The target is the universal stress protein UspA from Methanobacterium: MVEKMLLATDNSKQAEKAGGEAISMASLGGTIIVLYVIDADYLNALPQQDLRDQLNENLKKEGKEAVEKFKKRIEEEQCAGTCPNVNIVTMIKEGRPADIIIKTAEEEGVDQIVLGKSGKHGIEKFLIGSTADRVVRKAKIPVNVVS

The starting design is a 66-residue minibinder: DDQIFVFRSDKTDDLYVLRGEKEDGKYRLYFYNYDDDDKDSRILIAEGLDNKDLYAAIFAEYKLRR

Predicted structure:
Amino acid sequence: MVEKMLLATDNSKQAEKAGGEAISMASLGGTIIVLYVIDADYLNALPQQDLRDQLNENLKKEGKEAVEKFKKRIEEEQCAGTCPNVNIVTMIKEGRPADIIIKTAEEEGVDQIVLGKSGKHGIEKFLIGSTADRVVRKAKIPVNVVS
Amino acid sequence: DDQIFVFRSDKTDDLYVLRGEKEDGKYRLYFYNYDDDDKDSRILIAEGLDNKDLYAAIFAEYKLRR
């Protein structure tokens, strides 16, 4: 069982599956850090600052909804007796996803990283997305890639 | 439906994979090098595992091989 894990989510179907695996691996009294990363490269693709600011605000709202949705899911499963009592910490950060995931995992001293095989746009069953590939290559701790 | 557990060996610095593949409602657990494209080189660790047994097998194998 895993005592402290980082669950990276981008609110995709693959991230929802990764959330389910994190719940099933959690130790009684353990911690799940739910991290949503606002992709800085995505923001910087827009040519004007006011467009970037609008997108950033929308992504912050999406991130808050995503992490809160997962928190409610765990609370419901704890009430139903299908999940051990765990501490849930939510975080929203901005940057390059793989770099932020690695940095956060190190800063928080997690035992394992959990993430989806591909993000919002990657549906290929056989391909690991660029974020996941970068994380598995850089991480100093085990990475669970959920498909 | 696959479970892909990746870790780096303390001994060899190789990047290893413990992969559970679902087949007919049960899991087969394979072990291989992340950068090895040859699926025939994968080592079958166990088969016929339910989800709980899969996690137990993954963690046991990880402790053995890290």

The site centers on the target's last strand, Val143 to Ser147, which pairs with the binder's first strand, and on Pro142 just before it. Target helices flank it, one carrying Lys17, Glu21, Ser24 and Met25, the other Asp133, Val136 and Arg137. All structures and effects here come from comparing computer models, not from measurement. Each trial alters the current lead, the best design so far, and is judged against it.

What happens on changing the binder's leucine 15 to phenylalanine?

Predicted affinity is much lower. Both side chains rest on the target's Val136 and Arg137, but binder Arg8 loses its hydrogen bond to the Arg137 backbone. The larger ring may crowd this corner.

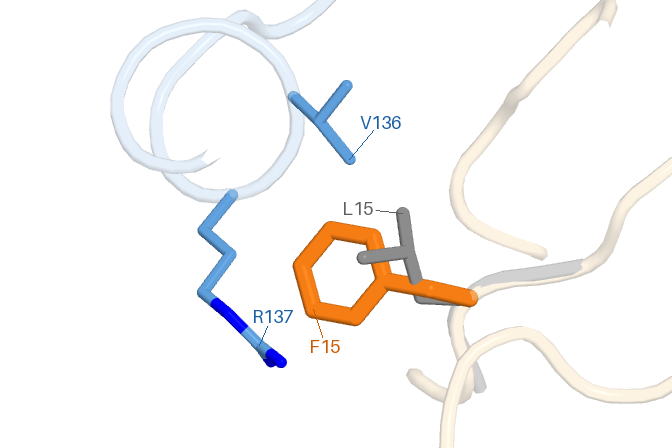
Leucine 15 to phenylalanine beside target Val136 and Arg137, with the old side chain gray, the new one orange and target residues blue. Only one of the repeated predictions is pictured each time, with dashes for its possible hydrogen bonds; the text counts only contacts that most of the models share.

How does the design fare with glutamine 3 to tryptophan and phenylalanine 7 to methionine?

It is a poorer predicted binder. Gln3 lies against target Glu21 and hydrogen-bonds to Asn144, whereas Trp3 only grazes Glu21. Met7 gives up the ring's contact with target Pro142, and binder Asp2 loses its backbone pairing with Ser147. Either substitution could be responsible.

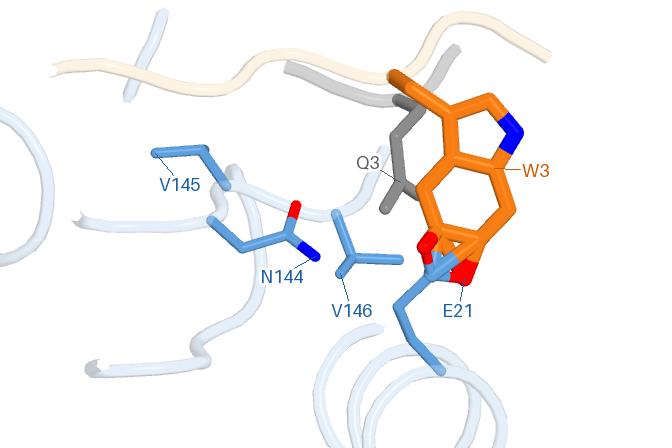
Glutamine 3 to tryptophan, with target Glu21, Asn144, Val145 and Val146.

What about phenylalanine 7 to glutamate with tyrosine 62 to phenylalanine?

The pair is predicted to be strongly deleterious. Both original rings sit against target Pro142, and the variant has no reliably modelled placement. A charge beside that nonpolar ring is a plausible cause, though this trial cannot separate the substitutions.

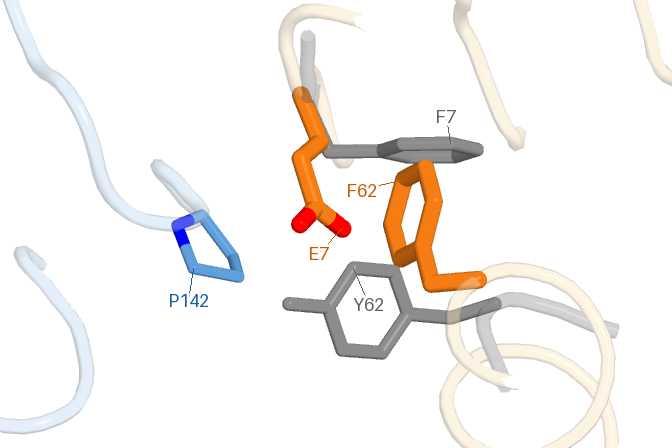
Phenylalanine 7 to glutamate and tyrosine 62 to phenylalanine, with target Pro142.

What comes of aspartate 2 to serine plus tyrosine 34 to valine?

The design is predicted to bind more weakly. Tyr34 covers the target's Ile128, Val136 and Arg137 and hydrogen-bonds to Asp133; the small valine reaches only Phe126. Ser2 still hydrogen-bonds to target Ser147, but without backbone pairing. Both losses may contribute, despite a new salt bridge from binder Asp1 to target Lys17.

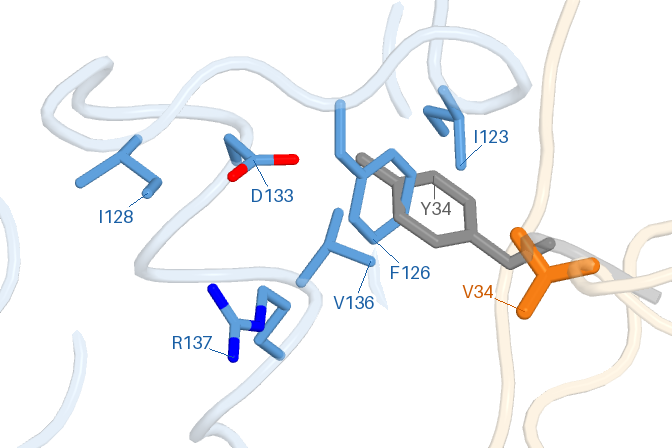
Tyrosine 34 to valine, with target Ile123, Phe126, Ile128, Asp133, Val136 and Arg137.

What does aspartate 35 to leucine do?

Predicted affinity is lower. Asp35, in a binder loop, forms a salt bridge with target Arg137. Leucine has no charge to offer and hardly meets the arginine, which suggests the bridge matters.

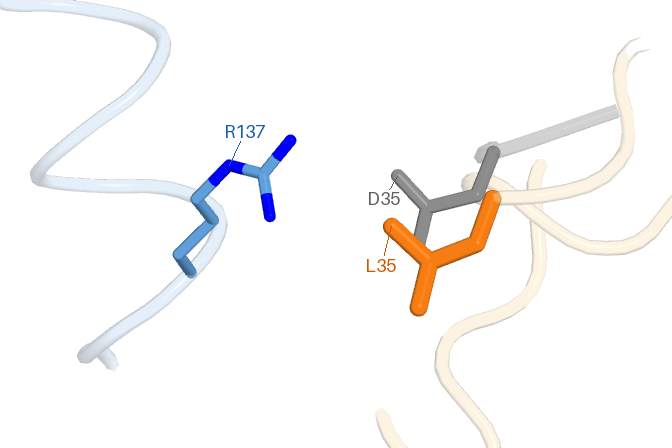
Aspartate 35 to leucine, with target Arg137.

How do phenylalanine 5 to isoleucine and leucine 15 to arginine turn out?

This variant is predicted to bind far worse, and its position on the target is uncertain. In the current lead, Phe5 contacts target Pro142 and Leu15 contacts Val136 and Arg137. Removing a ring and putting a positive charge near Arg137 could each do harm.

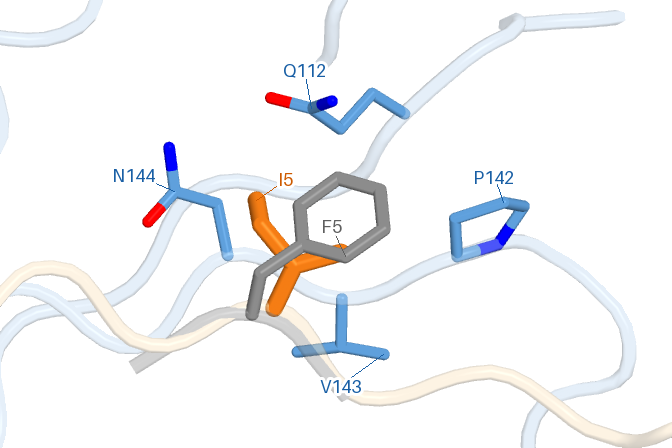
Phenylalanine 5 to isoleucine, with target Gln112, Pro142, Val143 and Asn144.

What follows from glutamine 3 to tyrosine with alanine 56 to glutamate?

The result is a better predicted binder and becomes the current lead. Tyr3 stays against target Glu21 but drops the hydrogen bond to Asn144, and binder Asp2 loses its backbone pairing with Ser147. Helix position 56 has no lasting target contact before or after. The contacts do not explain the gain.

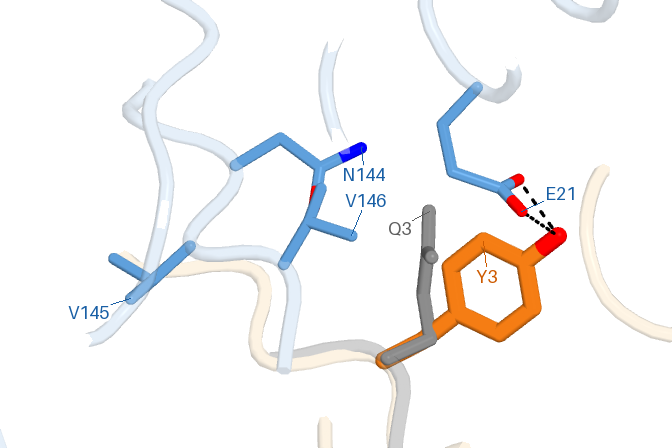
Glutamine 3 to tyrosine, with target Glu21, Asn144, Val145 and Val146.

What is the effect of aspartate 2 to asparagine and tyrosine 16 to lysine?

Together they are predicted to be deleterious. The backbone of Asp2 hydrogen-bonds to target Ser147, while Asn2 merely brushes Val145 to Ser147. Position 16, on the binder's second strand, engages the target in neither form, so a looser strand end is one possible explanation.

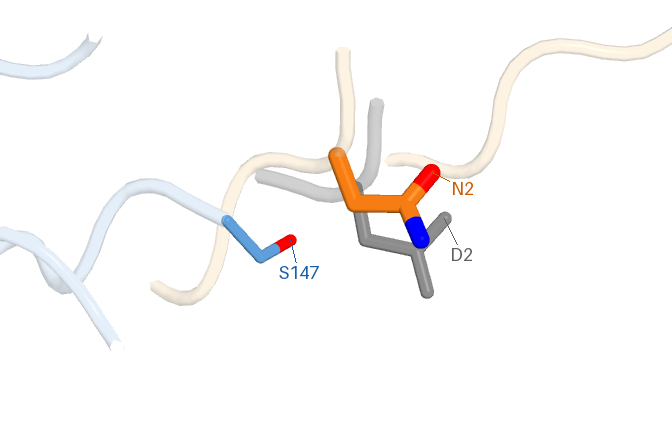
Aspartate 2 to asparagine, with target Ser147.

And valine 6 to methionine with aspartate 35 to glutamine?

Predicted affinity is far lower, and no dependable complex emerges. Val6 normally nestles against target Val136 while pairing its backbone with Val143. The longer methionine may not fit there, and neutral glutamine cannot replace the salt bridge to target Arg137.

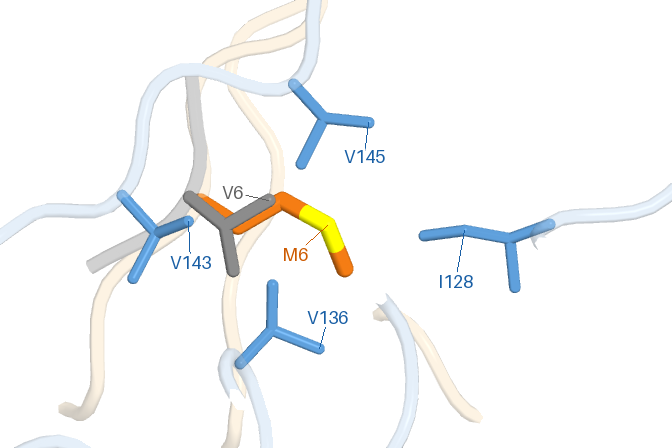
Valine 6 to methionine, with target Ile128, Val136, Val143 and Val145.

Where does aspartate 35 to glutamate lead?

It gives a poorer predicted binder. The salt bridge to target Arg137 survives, so charge alone is apparently not enough. The shorter aspartate may hold the pair in a more favorable geometry.

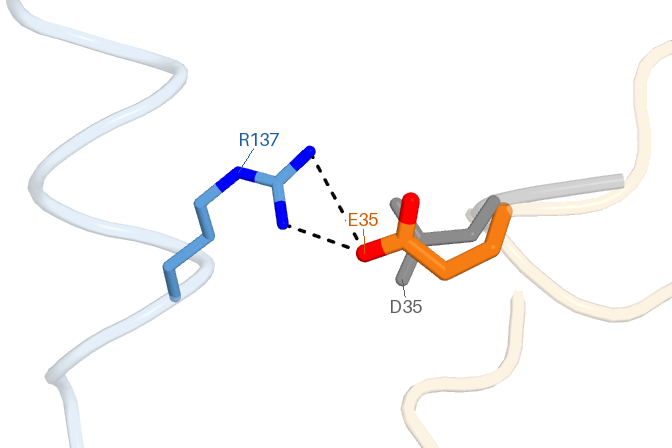
Aspartate 35 to glutamate, with target Arg137.

How does aspartate 1 to threonine fare alongside tyrosine 62 to phenylalanine?

The combination is predicted to bind worse. Asp1 only skims target Ser147, and Thr1 is similarly loose near Lys17, Val146 and Ser147. Phe62 keeps the contact with target Pro142. Nothing in these contacts accounts for the decline.

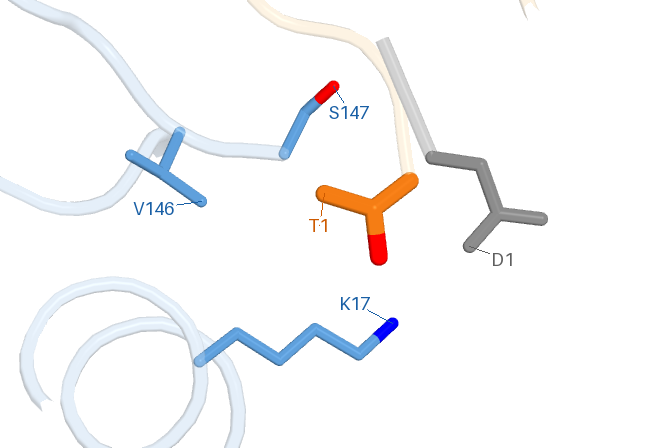
Aspartate 1 to threonine, with target Lys17, Val146 and Ser147.

What happens with tyrosine 3 to isoleucine?

The design is predicted to bind more tightly, and the substitution is kept. Ile3 retains target Glu21 and adds Val146. Binder Asp1 and Asp2 now pair their backbones with Ser147, and binder Asn51 hydrogen-bonds to Glu21. Isoleucine's branched side chain favors strands and probably helps seat this end.

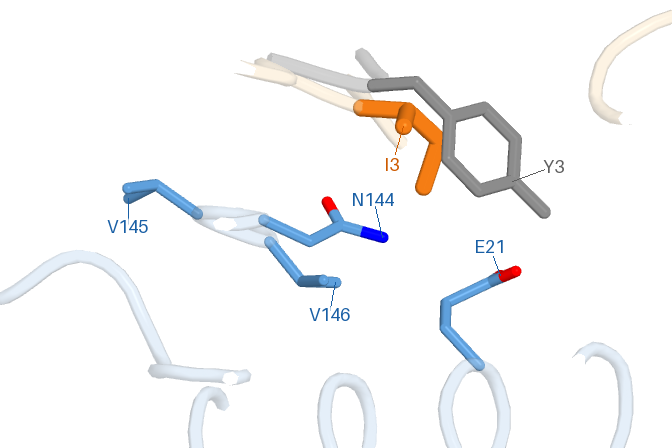
Tyrosine 3 to isoleucine, with target Glu21, Asn144, Val145 and Val146.

What results from tyrosine 16 to lysine with arginine 19 to phenylalanine?

Predicted affinity is higher, and both enter the current lead. Neither new side chain holds a stable target contact, but replacing Arg19 removes a positive charge near target Lys117. Binder Asp1 also trades its pairing with Ser147 for contact with Lys17 and Val146. Relief of repulsion is a reasonable inference, though neither substitution is tested alone.

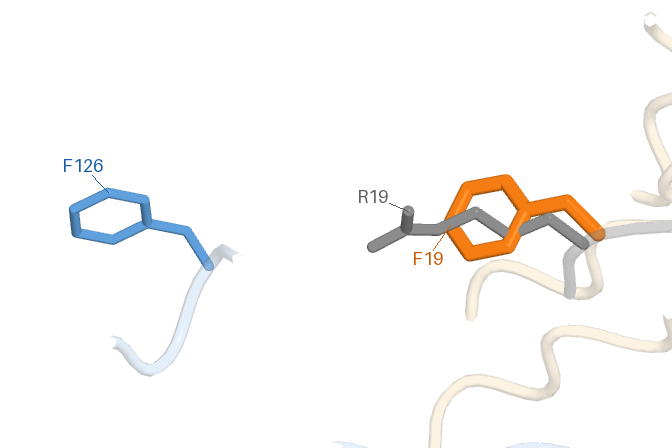
Arginine 19 to phenylalanine, with target Phe126.

What about tyrosine 34 to phenylalanine with phenylalanine 59 to tyrosine?

This design is predicted to bind more weakly. Phe34 keeps its nonpolar contacts and adds target Phe126, but cannot hydrogen-bond to Asp133. On the binder's helix, Phe59 touches target Met1, Val2 and Met25; Tyr59 keeps only Val2 while bonding to Gln112. Binder Leu15 also slips off Val136. Either hydroxyl change could be costly.

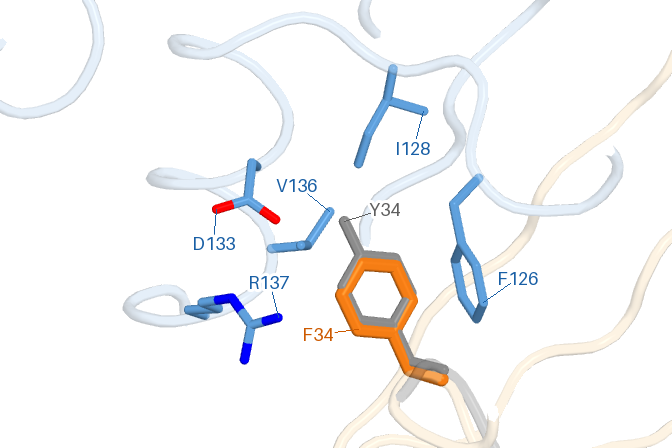
Tyrosine 34 to phenylalanine, with target Phe126, Ile128, Asp133, Val136 and Arg137.

How does tyrosine 55 to leucine turn out?

It is predicted to be deleterious. From the binder's helix, Tyr55 hydrogen-bonds to target Glu21 and Asn144 and leans on Glu21 and Met25. Leucine touches Ser24 and Met25 without those bonds, and binder Asp1 and Ile3 lose Val146. This mixed surface seems to suit a ring with a polar tip.

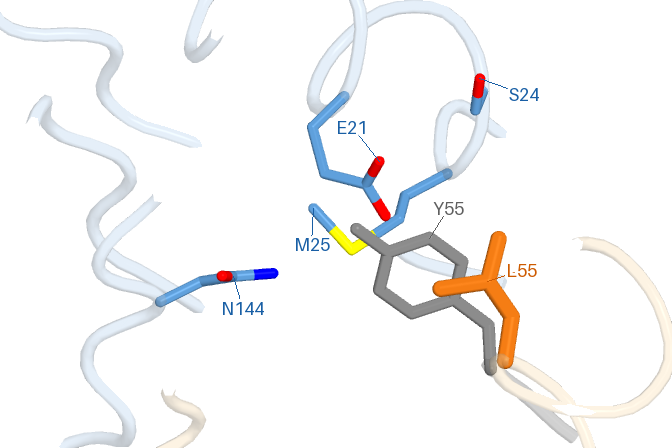
Tyrosine 55 to leucine, with target Glu21, Ser24, Met25 and Asn144.

What does asparagine 51 to histidine do?

It is predicted to be roughly neutral, and the current lead stays. Both side chains hydrogen-bond to target Glu21, so either donor appears to serve.

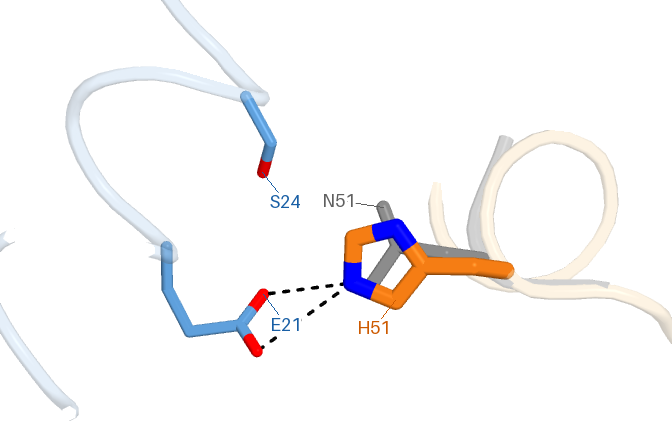
Asparagine 51 to histidine, with target Glu21 and Ser24.

The best design overall carries glutamine 3 to isoleucine, tyrosine 16 to lysine, arginine 19 to phenylalanine and alanine 56 to glutamate. It has a confidently modelled interface and is predicted to bind far better than the start.

Its sequence is: DDIIFVFRSDKTDDLKVLFGEKEDGKYRLYFYNYDDDDKDSRILIAEGLDNKDLYEAIFAEYKLRR

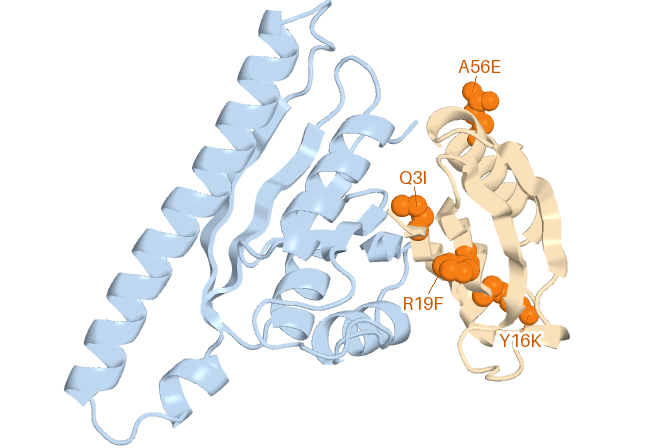
The final complex, with the target pale blue, the binder pale orange and side chains that differ from the start as orange spheres.

What does this target want from a binder?

The predictions favor a strand paired with target Val143 to Ser147 through binder Asp2, Ile4 and Val6, with a branched nonpolar residue at position 3. Binder rings at 5, 7 and 62 surround target Pro142. Around target Val136 and Arg137, the models prefer the binder's compact Val6 and Leu15, Tyr34 reaching to Asp133, and a short acid at 35. On the other flank, they favor binder Tyr55 and a donor at 51 for target Glu21, with Phe59 against Met25.

They argue against a bulky ring at binder position 15, lengthening or neutralizing Asp35, and replacing Tyr55 with leucine. More tentatively, since the evidence comes from paired substitutions, they disfavor charge at 7 or 15, shrinking Tyr34, and positive charge near target Lys117.